# A minibinder against the strands of an Exiguobacterium DUF1499 protein

An aspartate set among hydrophobic strand residues distinguished this site on the DUF1499 domain-containing protein from Exiguobacterium. Nothing was tested at the bench; all structures and effects on binding were a model's predictions.

Target sequence: MGLKERLQKQLETSDTHKNEKLRTHYYAATAEMLFTGLEAAITRQQGTVKRVDQGRGELAFQASGLDGLATVIMVGSGRTAVDLFLHRDGLLGPDLEKWIESIYQDLDAAYRLKMIGTREIT

Starting binder, 81 residues: NEEELSEEQILREYNLLNKFRNQVRRLEYFPEEPGESDEERQEQIISLYEKLKDDPSLSEEFKEELEEYYQEFLEFVEENQ

Folding the sequences together gives this model.
Amino acid sequence: MGLKERLQKQLETSDTHKNEKLRTHYYAATAEMLFTGLEAAITRQQGTVKRVDQGRGELAFQASGLDGLATVIMVGSGRTAVDLFLHRDGLLGPDLEKWIESIYQDLDAAYRLKMIGTREIT
Amino acid sequence: NEEELSEEQILREYNLLNKFRNQVRRLEYFPEEPGESDEERQEQIISLYEKLKDDPSLSEEFKEELEEYYQEFLEFVEENQ
Repeated sequence: MGLKERLQKQLETSDTHKNEKLRTHYYAATAEMLFTGLEAAITRQQGTVKRVDQGRGELAFQASGLDGLATVIMVGSGRTAVDLFLHRDGLLGPDLEKWIESIYQDLDAAYRLKMIGTREIT
Repeated sequence: NEEELSEEQILREYNLLNKFRNQVRRLEYFPEEPGESDEERQEQIISLYEKLKDDPSLSEEFKEELEEYYQEFLEFVEENQ
């Protein structure tokens, strides 16, 4: 496989992402509230929620040229983490960074943001 | 009786477990891409599992959850031969 095939993109959030907009967001909200907010944010961007597994804290969704997975996990100290993992199907698929940024902006407007990522300490 | 993990360790274990889970979910939910075969994706999951399962710095709770995701991965691979 050549370098062209490696341009098909995936993007995920993490506590230590170099791009601040892609660092994990932590909210003072229940997982149930965040699942509701995620569905609203995804639908507003013309996506469709395909599966919700509340027991594992997962939500899978699709949009044109894009597949996504959100995770919603309570991590203690009154915080619930939301992470996003997106995969674009084609060379000219949607802007994954804008998708993540838009979802987080919607959640930030709806819920109390407690943290954005942490510096990784090894 | 409760583990007194530091906040730093709790977040570290969450991030490691989330990374592993996302690799399993990539295999289960997303199509094979040019340049990244299913075999390569499976090998990445196995390699990460082997690195984490015996790491003494990780809590027993982490290892129990890691094992649950790994068993799910093995079931998926068996069902999709």

A script chose the replacements, all in the binder. Each mutant was made from, and compared with, the parent sequence, meaning the best design at that point.

## Helix 1 and the following loop

The first mutant combined p.Glu7Ile and p.Arg26Val in helix 1. Glu7 had formed a salt bridge with target Arg79, while Arg26 hydrogen-bonded to target Gln10 and lay against Phe85. The pair was predicted to impair binding. No reliable complex emerged, possibly because hydrocarbon side chains could sustain neither polar link.

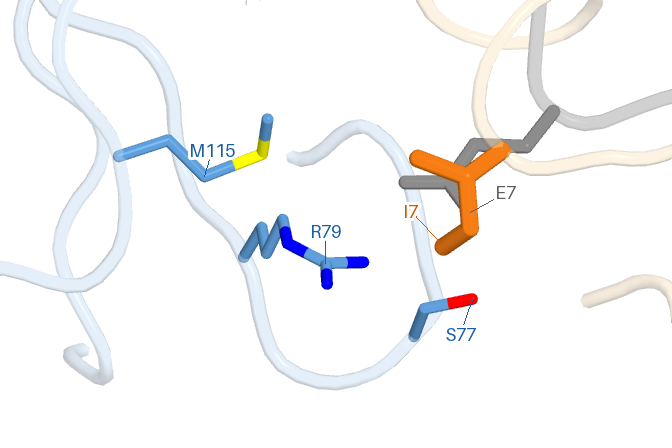
The p.Glu7Ile replacement, old side chain gray and new orange, with target Ser77, Arg79 and Met115 in blue. Dashes in these pictures mark polar contacts in a single prediction; only those that persist from model to model count as bonds in the text.

Next, p.Tyr14Phe altered a ring that rested on target Ile73, Val75 and Ala81 and hydrogen-bonded to the strand aspartate, Asp83. By the model, this mutant was less likely to bind. Its placement was uncertain, but phenylalanine lacks only the hydroxyl, suggesting that the hydrogen bond mattered.

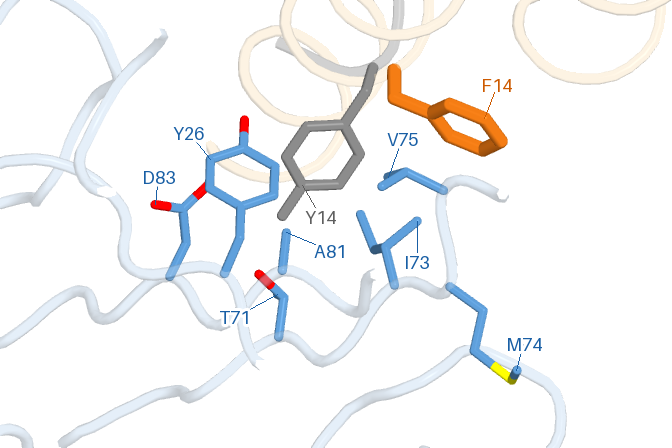
The p.Tyr14Phe replacement with target Tyr26, Thr71, Ile73, Val75, Ala81 and Asp83.

The pair p.Arg25Pro and p.Tyr29Arg changed two residues touching target Leu69; Arg25 also paired with target Glu58, and Tyr29 leaned on target Arg51. Binding was predicted to be impaired. No dependable pose resulted, and the lost salt bridge, a proline-strained helix or the missing ring could each have contributed.

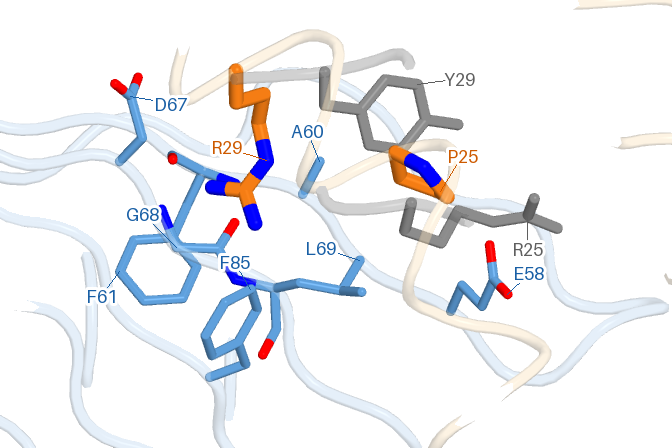
Both p.Arg25Pro and p.Tyr29Arg, overlaid on the parent pose, with target Glu58, Asp67 and Leu69.

In the loop, p.Phe30Ser accompanied p.Glu33Pro. Phe30 had nestled against target Asp67, Gly68, Phe85 and His87, and binder Glu33 hydrogen-bonded to that histidine. The model judged binding less likely and found no convincing arrangement. Lost aromatic packing was a plausible cause, though inseparable from the proline's effect.

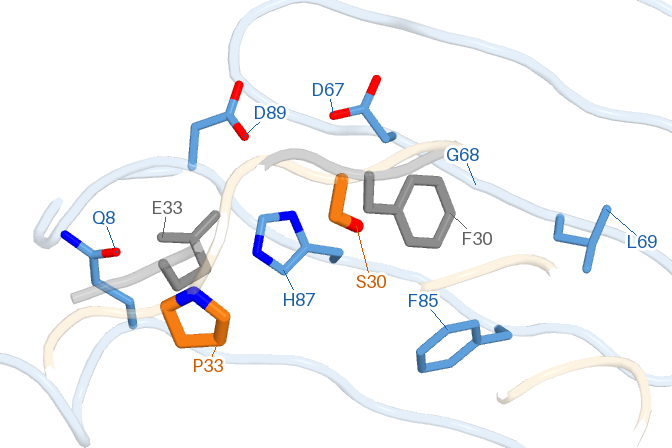
Both p.Phe30Ser and p.Glu33Pro, overlaid on the parent pose, with target Asp67, Gly68, Phe85 and His87.

## Helix 1 opposite target Thr71 and Asp83

With p.Tyr14Arg, a flexible cation replaced the ring spanning the target's hydrophobic patch and Asp83. This was predicted to impair binding, and the binder could not be placed reliably. Although arginine can pair with aspartate, it probably suited target Ile73 and Val75 poorly.

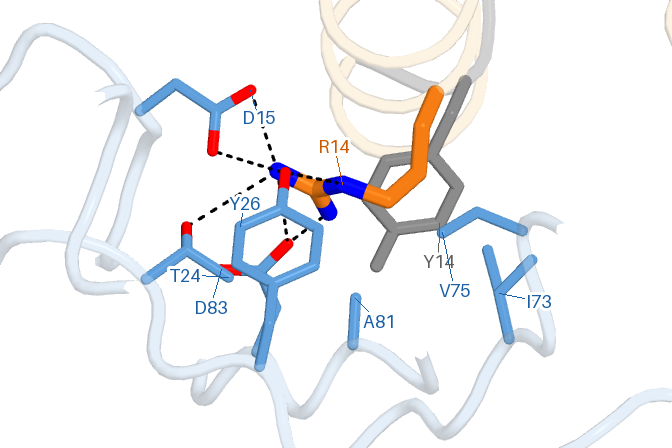
The p.Tyr14Arg replacement with target Ile73, Val75, Ala81 and Asp83.

The replacement p.Asn18Asp charged a side chain that had hydrogen-bonded to target Thr71 and Asp83. Binding became less likely, by the model. The pose was unresolved, with repulsion from target Asp83 a likely reason.

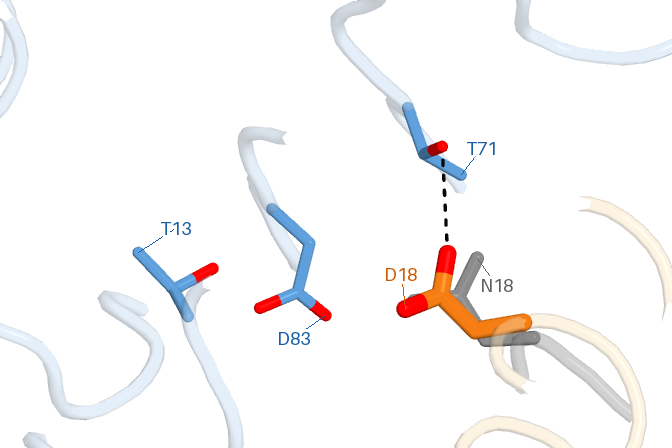
The p.Asn18Asp replacement with target Thr13, Thr71 and Asp83.

Another mutant joined p.Glu8Asp, at a position without steady target contact, to p.Asn18Met, at the amide bonded to target Thr71 and Asp83. Predicted binding was essentially unchanged, and the parent sequence was kept. Met18 packed against target Ile73, while new hydrogen bonds linked binder Arg21 to the target Arg56 backbone and binder Glu33 to target Gln10. These contacts may have offset the amide's lost bonds.

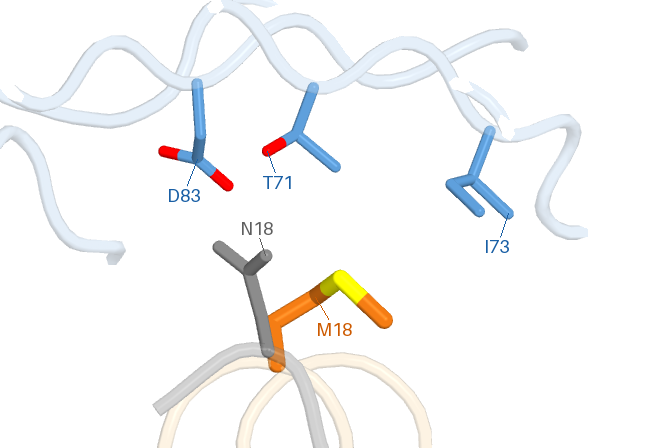
The p.Asn18Met replacement with target Thr71, Ile73 and Asp83.

Together, p.Glu7Gly and p.Tyr14Asn replaced the partner of target Arg79 and the ring covering target Ile73, Val75 and Ala81. The model predicted impaired binding and gave no trustworthy pose. Asparagine was probably too small for the patch, and glycine may have loosened the helix.

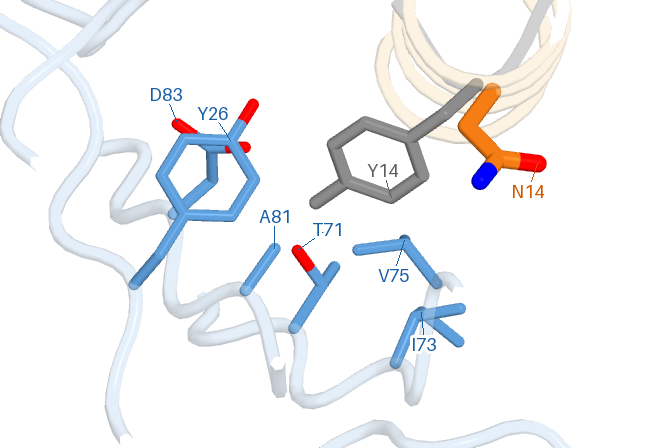
The p.Tyr14Asn replacement, overlaid on the parent pose, with target Ile73, Val75, Ala81 and Asp83.

## The loop and the adjoining helical turns

In p.Phe30Leu, a branched side chain replaced the ring lying against target Asp67, Gly68, Phe85 and His87. This mutant was less likely to bind, by the model. It lacked a well-defined pose, suggesting that hydrophobicity alone could not substitute for phenylalanine's shape.

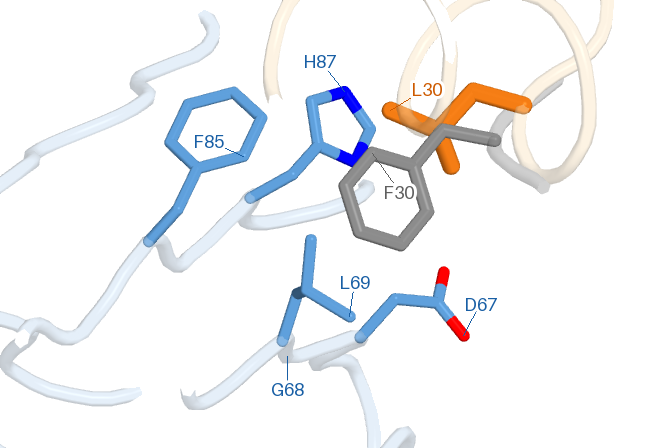
The p.Phe30Leu replacement, overlaid on the parent pose, with target Asp67, Gly68, Phe85 and His87.

The loop then received p.Glu33Asp and p.Gly35Gln. Glu33 had hydrogen-bonded to target His87, whereas Gly35 made no lasting contact. The pair was predicted to improve binding and entered the parent sequence. Asp33 only grazed target Lys9 and Gln35 found no steady partner, so the contacts did not explain the gain.

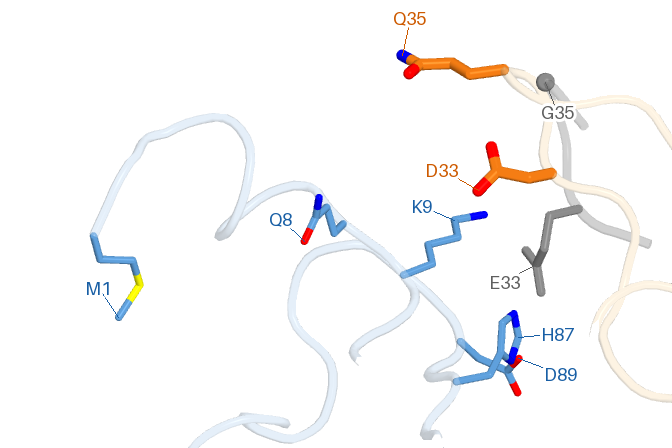
Both p.Glu33Asp and p.Gly35Gln with target Gln8, Lys9, His87 and Asp89.

The single replacement p.Arg25Tyr removed an arginine that paired with target Glu58 and touched Leu69, but also lay near the target's like-charged Arg56. It was predicted to impair binding severely. No credible complex emerged, suggesting that the salt bridge outweighed any repulsion.

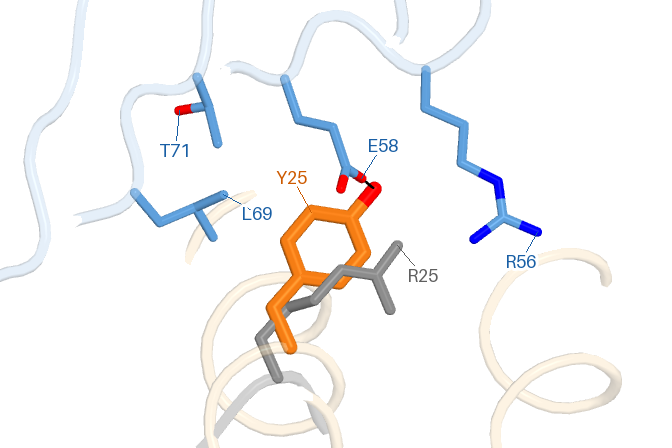
The p.Arg25Tyr replacement with target Arg56, Glu58, Leu69 and Thr71.

## The flanks at target Tyr26 and Arg56

With p.Leu11Ile, an isomer replaced the leucine touching target Tyr26, Val75 and Arg79. The model found this mutant more likely to bind, and it became the parent sequence. Ile11 met target Tyr26, Val75 and Met115; binder Tyr14 and Asn18 gained packing against target Thr71, and binder Tyr29 against target Leu69. The altered branching may have seated the whole helix more snugly.

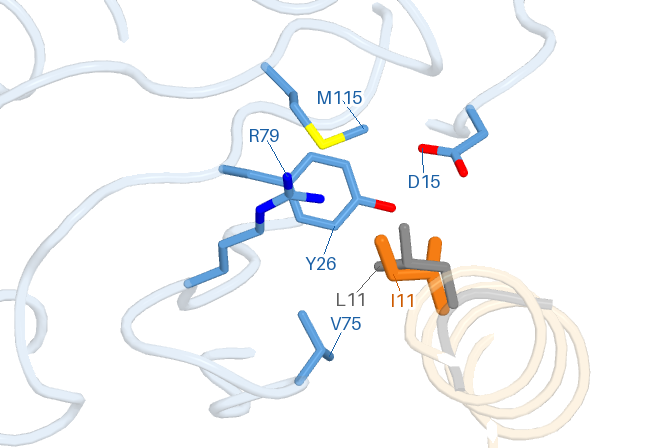
The p.Leu11Ile replacement with target Tyr26, Val75, Arg79 and Met115.

Next came p.Asn15Gln with p.Glu68Ser. Asn15 had hydrogen-bonded to target Asp15 and Tyr26, while Glu68, in binder helix 3, had no steady partner. The pair was predicted to improve binding greatly and was carried forward. Gln15 kept both bonds and added others to target Thr24 and the Asp15 backbone, and binder Ser68 hydrogen-bonded to target Arg56. Glutamine's longer reach and the serine's new bond could both have helped; neither was tried alone.

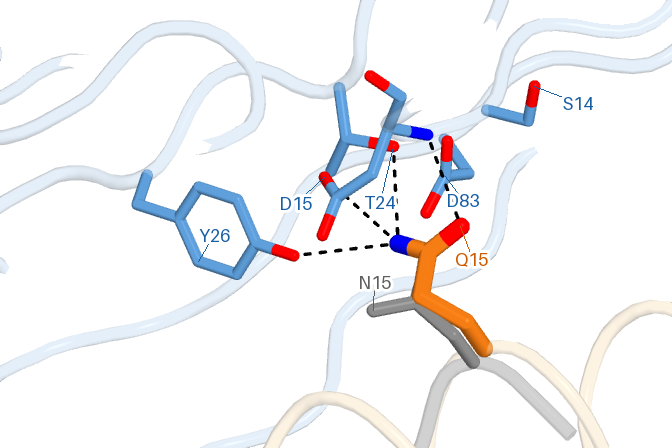
The p.Asn15Gln replacement with target Ser14, Asp15, Thr24 and Tyr26.

## The surface from target Glu58 to His87

One mutant combined p.Glu28Ile with p.Phe30Tyr. Glu28 had no persistent contact, and Phe30 by then touched target Asp67, Leu69, Phe85, Leu86 and His87. Binding was far less likely, by the model. Tyr30 lost target Leu69 and Leu86, and binder Tyr29 and Pro31 lost their packing against target Leu69 and His87, respectively. Binder Arg26 gained packing against target Gln10 and a salt bridge with Glu12, apparently too little to compensate.

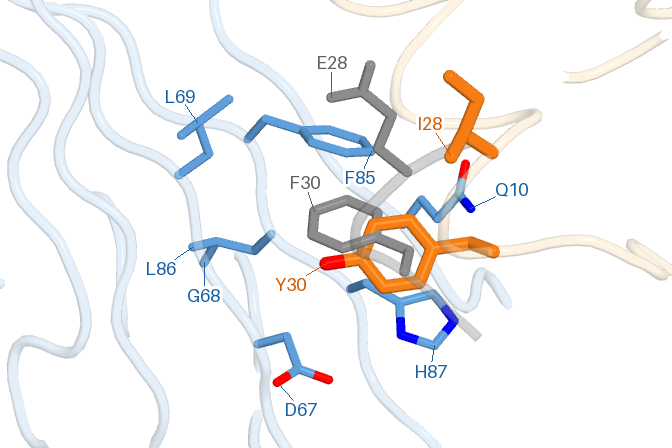
Both p.Glu28Ile and p.Phe30Tyr with target Asp67, Leu69, Phe85, Leu86 and His87.

The pair p.Arg25Phe and p.Pro34Ser changed the salt-bridge partner of target Glu58 and a loop proline without steady contact. The model predicted sharply impaired binding. Phe25 rested against target Glu58 and Leu69, while binder Arg21 lost its packing against that glutamate. The missing charge pair was a likely cause, although the loop change may have contributed.

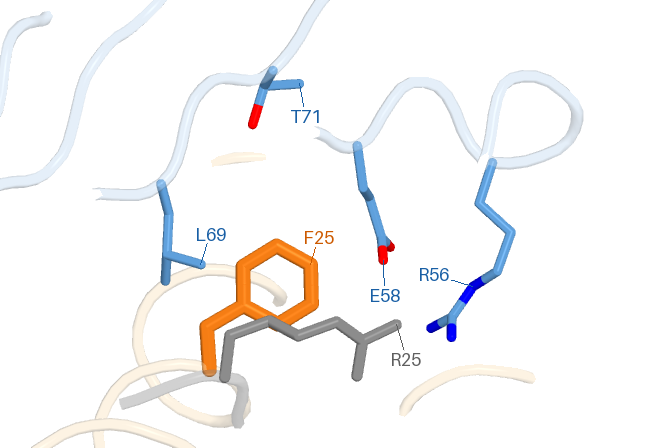
The p.Arg25Phe replacement with target Arg56, Glu58, Leu69 and Thr71.

The replacement p.Arg26His shortened a residue that bonded to target Gln10 and rested on Phe85. It was predicted to impair binding. Histidine preserved both contacts, but binder Pro31 parted from target His87. That shift or the reduced positive charge may have mattered, although the contacts gave no clear answer.

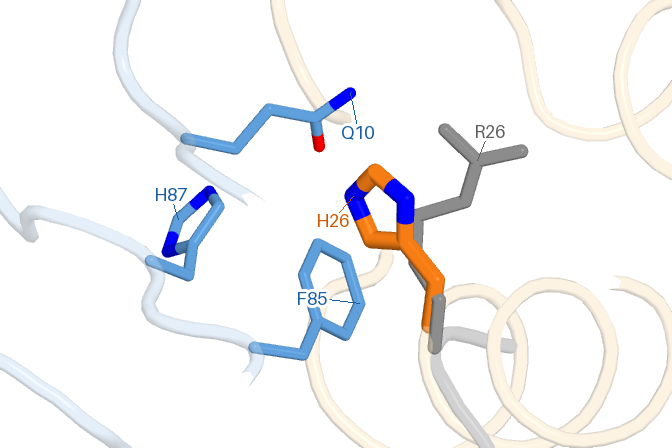
The p.Arg26His replacement with target Gln10, Phe85 and His87.

Another mutant carried p.Ile10Ser and p.Arg25Tyr. Ile10 had touched target Val75, and Arg25 paired with target Glu58. By the model, it was much less likely to bind. Ser10 still reached Val75 and Tyr25 hydrogen-bonded to Glu58, but binder Asn18, Phe30 and Pro31 each lost some packing. A neutral hydrogen bond apparently could not replace the salt bridge.

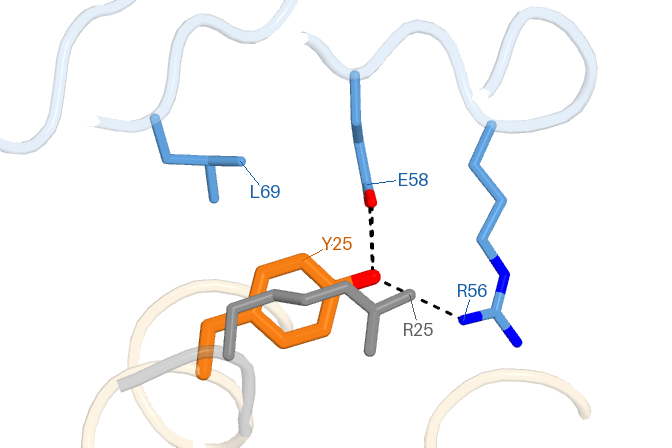
The p.Arg25Tyr replacement with target Arg56, Glu58 and Leu69.

On its own, p.Phe30Tyr added a hydroxyl to the ring touching target Asp67, Leu69, Phe85, Leu86 and His87. This was predicted to impair binding. Tyr30 again lost target Leu69 and Leu86, and binder Pro31 left target His87, suggesting that the hydroxyl displaced the ring.

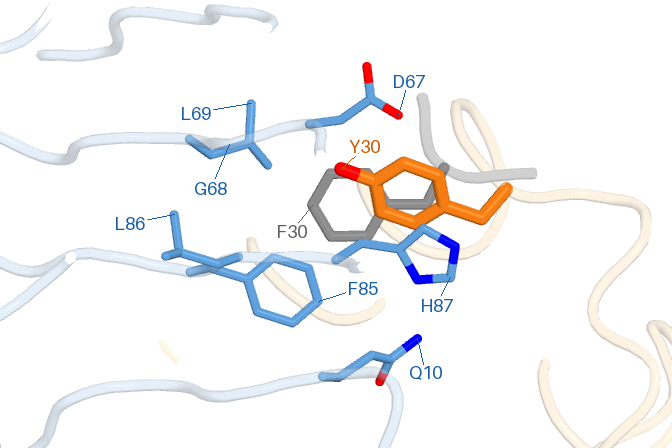
The p.Phe30Tyr replacement with target Asp67, Leu69, Phe85, Leu86 and His87.

With p.Arg25Gln and p.Pro34Thr, neutral polar residues replaced the arginine paired with target Glu58 and a proline lacking lasting contact. Binding became far less likely, by the model, and no reliable arrangement was found. Loss of the salt bridge again offered an explanation, though the two replacements were not separated.

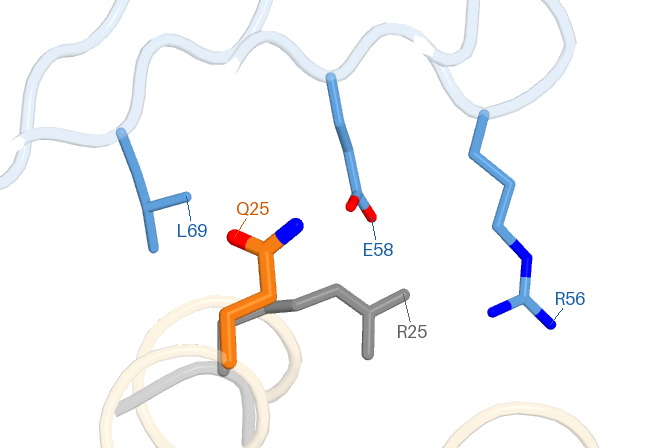
The p.Arg25Gln replacement, overlaid on the parent pose, with target Arg56, Glu58 and Leu69.

## The whole interface

The best design carried p.Leu11Ile, p.Asn15Gln, p.Glu33Asp, p.Gly35Gln and p.Glu68Ser. The model placed it confidently and judged it far more likely to bind than the starting binder.

Final binder: NEEELSEEQIIREYQLLNKFRNQVRRLEYFPEDPQESDEERQEQIISLYEKLKDDPSLSEEFKEELESYYQEFLEFVEENQ

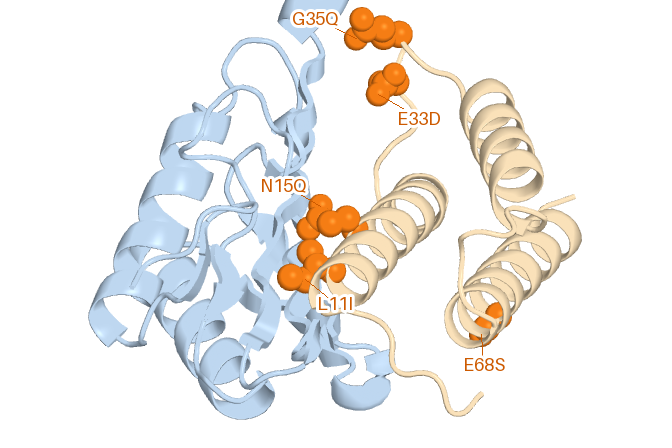
The final complex, target pale blue and binder pale orange, with side chains that differ from the start as orange spheres.

The predictions favored a helix laid across the target's strands, with binder Tyr14 covering target Ile73, Val75 and Ala81 while bonding to Asp83. They also favored a positive Arg25 opposite target Glu58, Arg26 beside target Gln10, and the unsubstituted ring of Phe30 against target Leu69, Phe85 and His87. Isoleucine was preferred to leucine at binder position 11. Gln15 and Ser68, hydrogen-bonding to target Asp15 and Arg56 respectively, were supported only as a pair, as were the loop's Asp33 and Gln35.

The predictions argued against losing either the ring or the hydroxyl at binder position 14, placing an acid at 18, neutralizing 25, or using leucine or tyrosine at 30.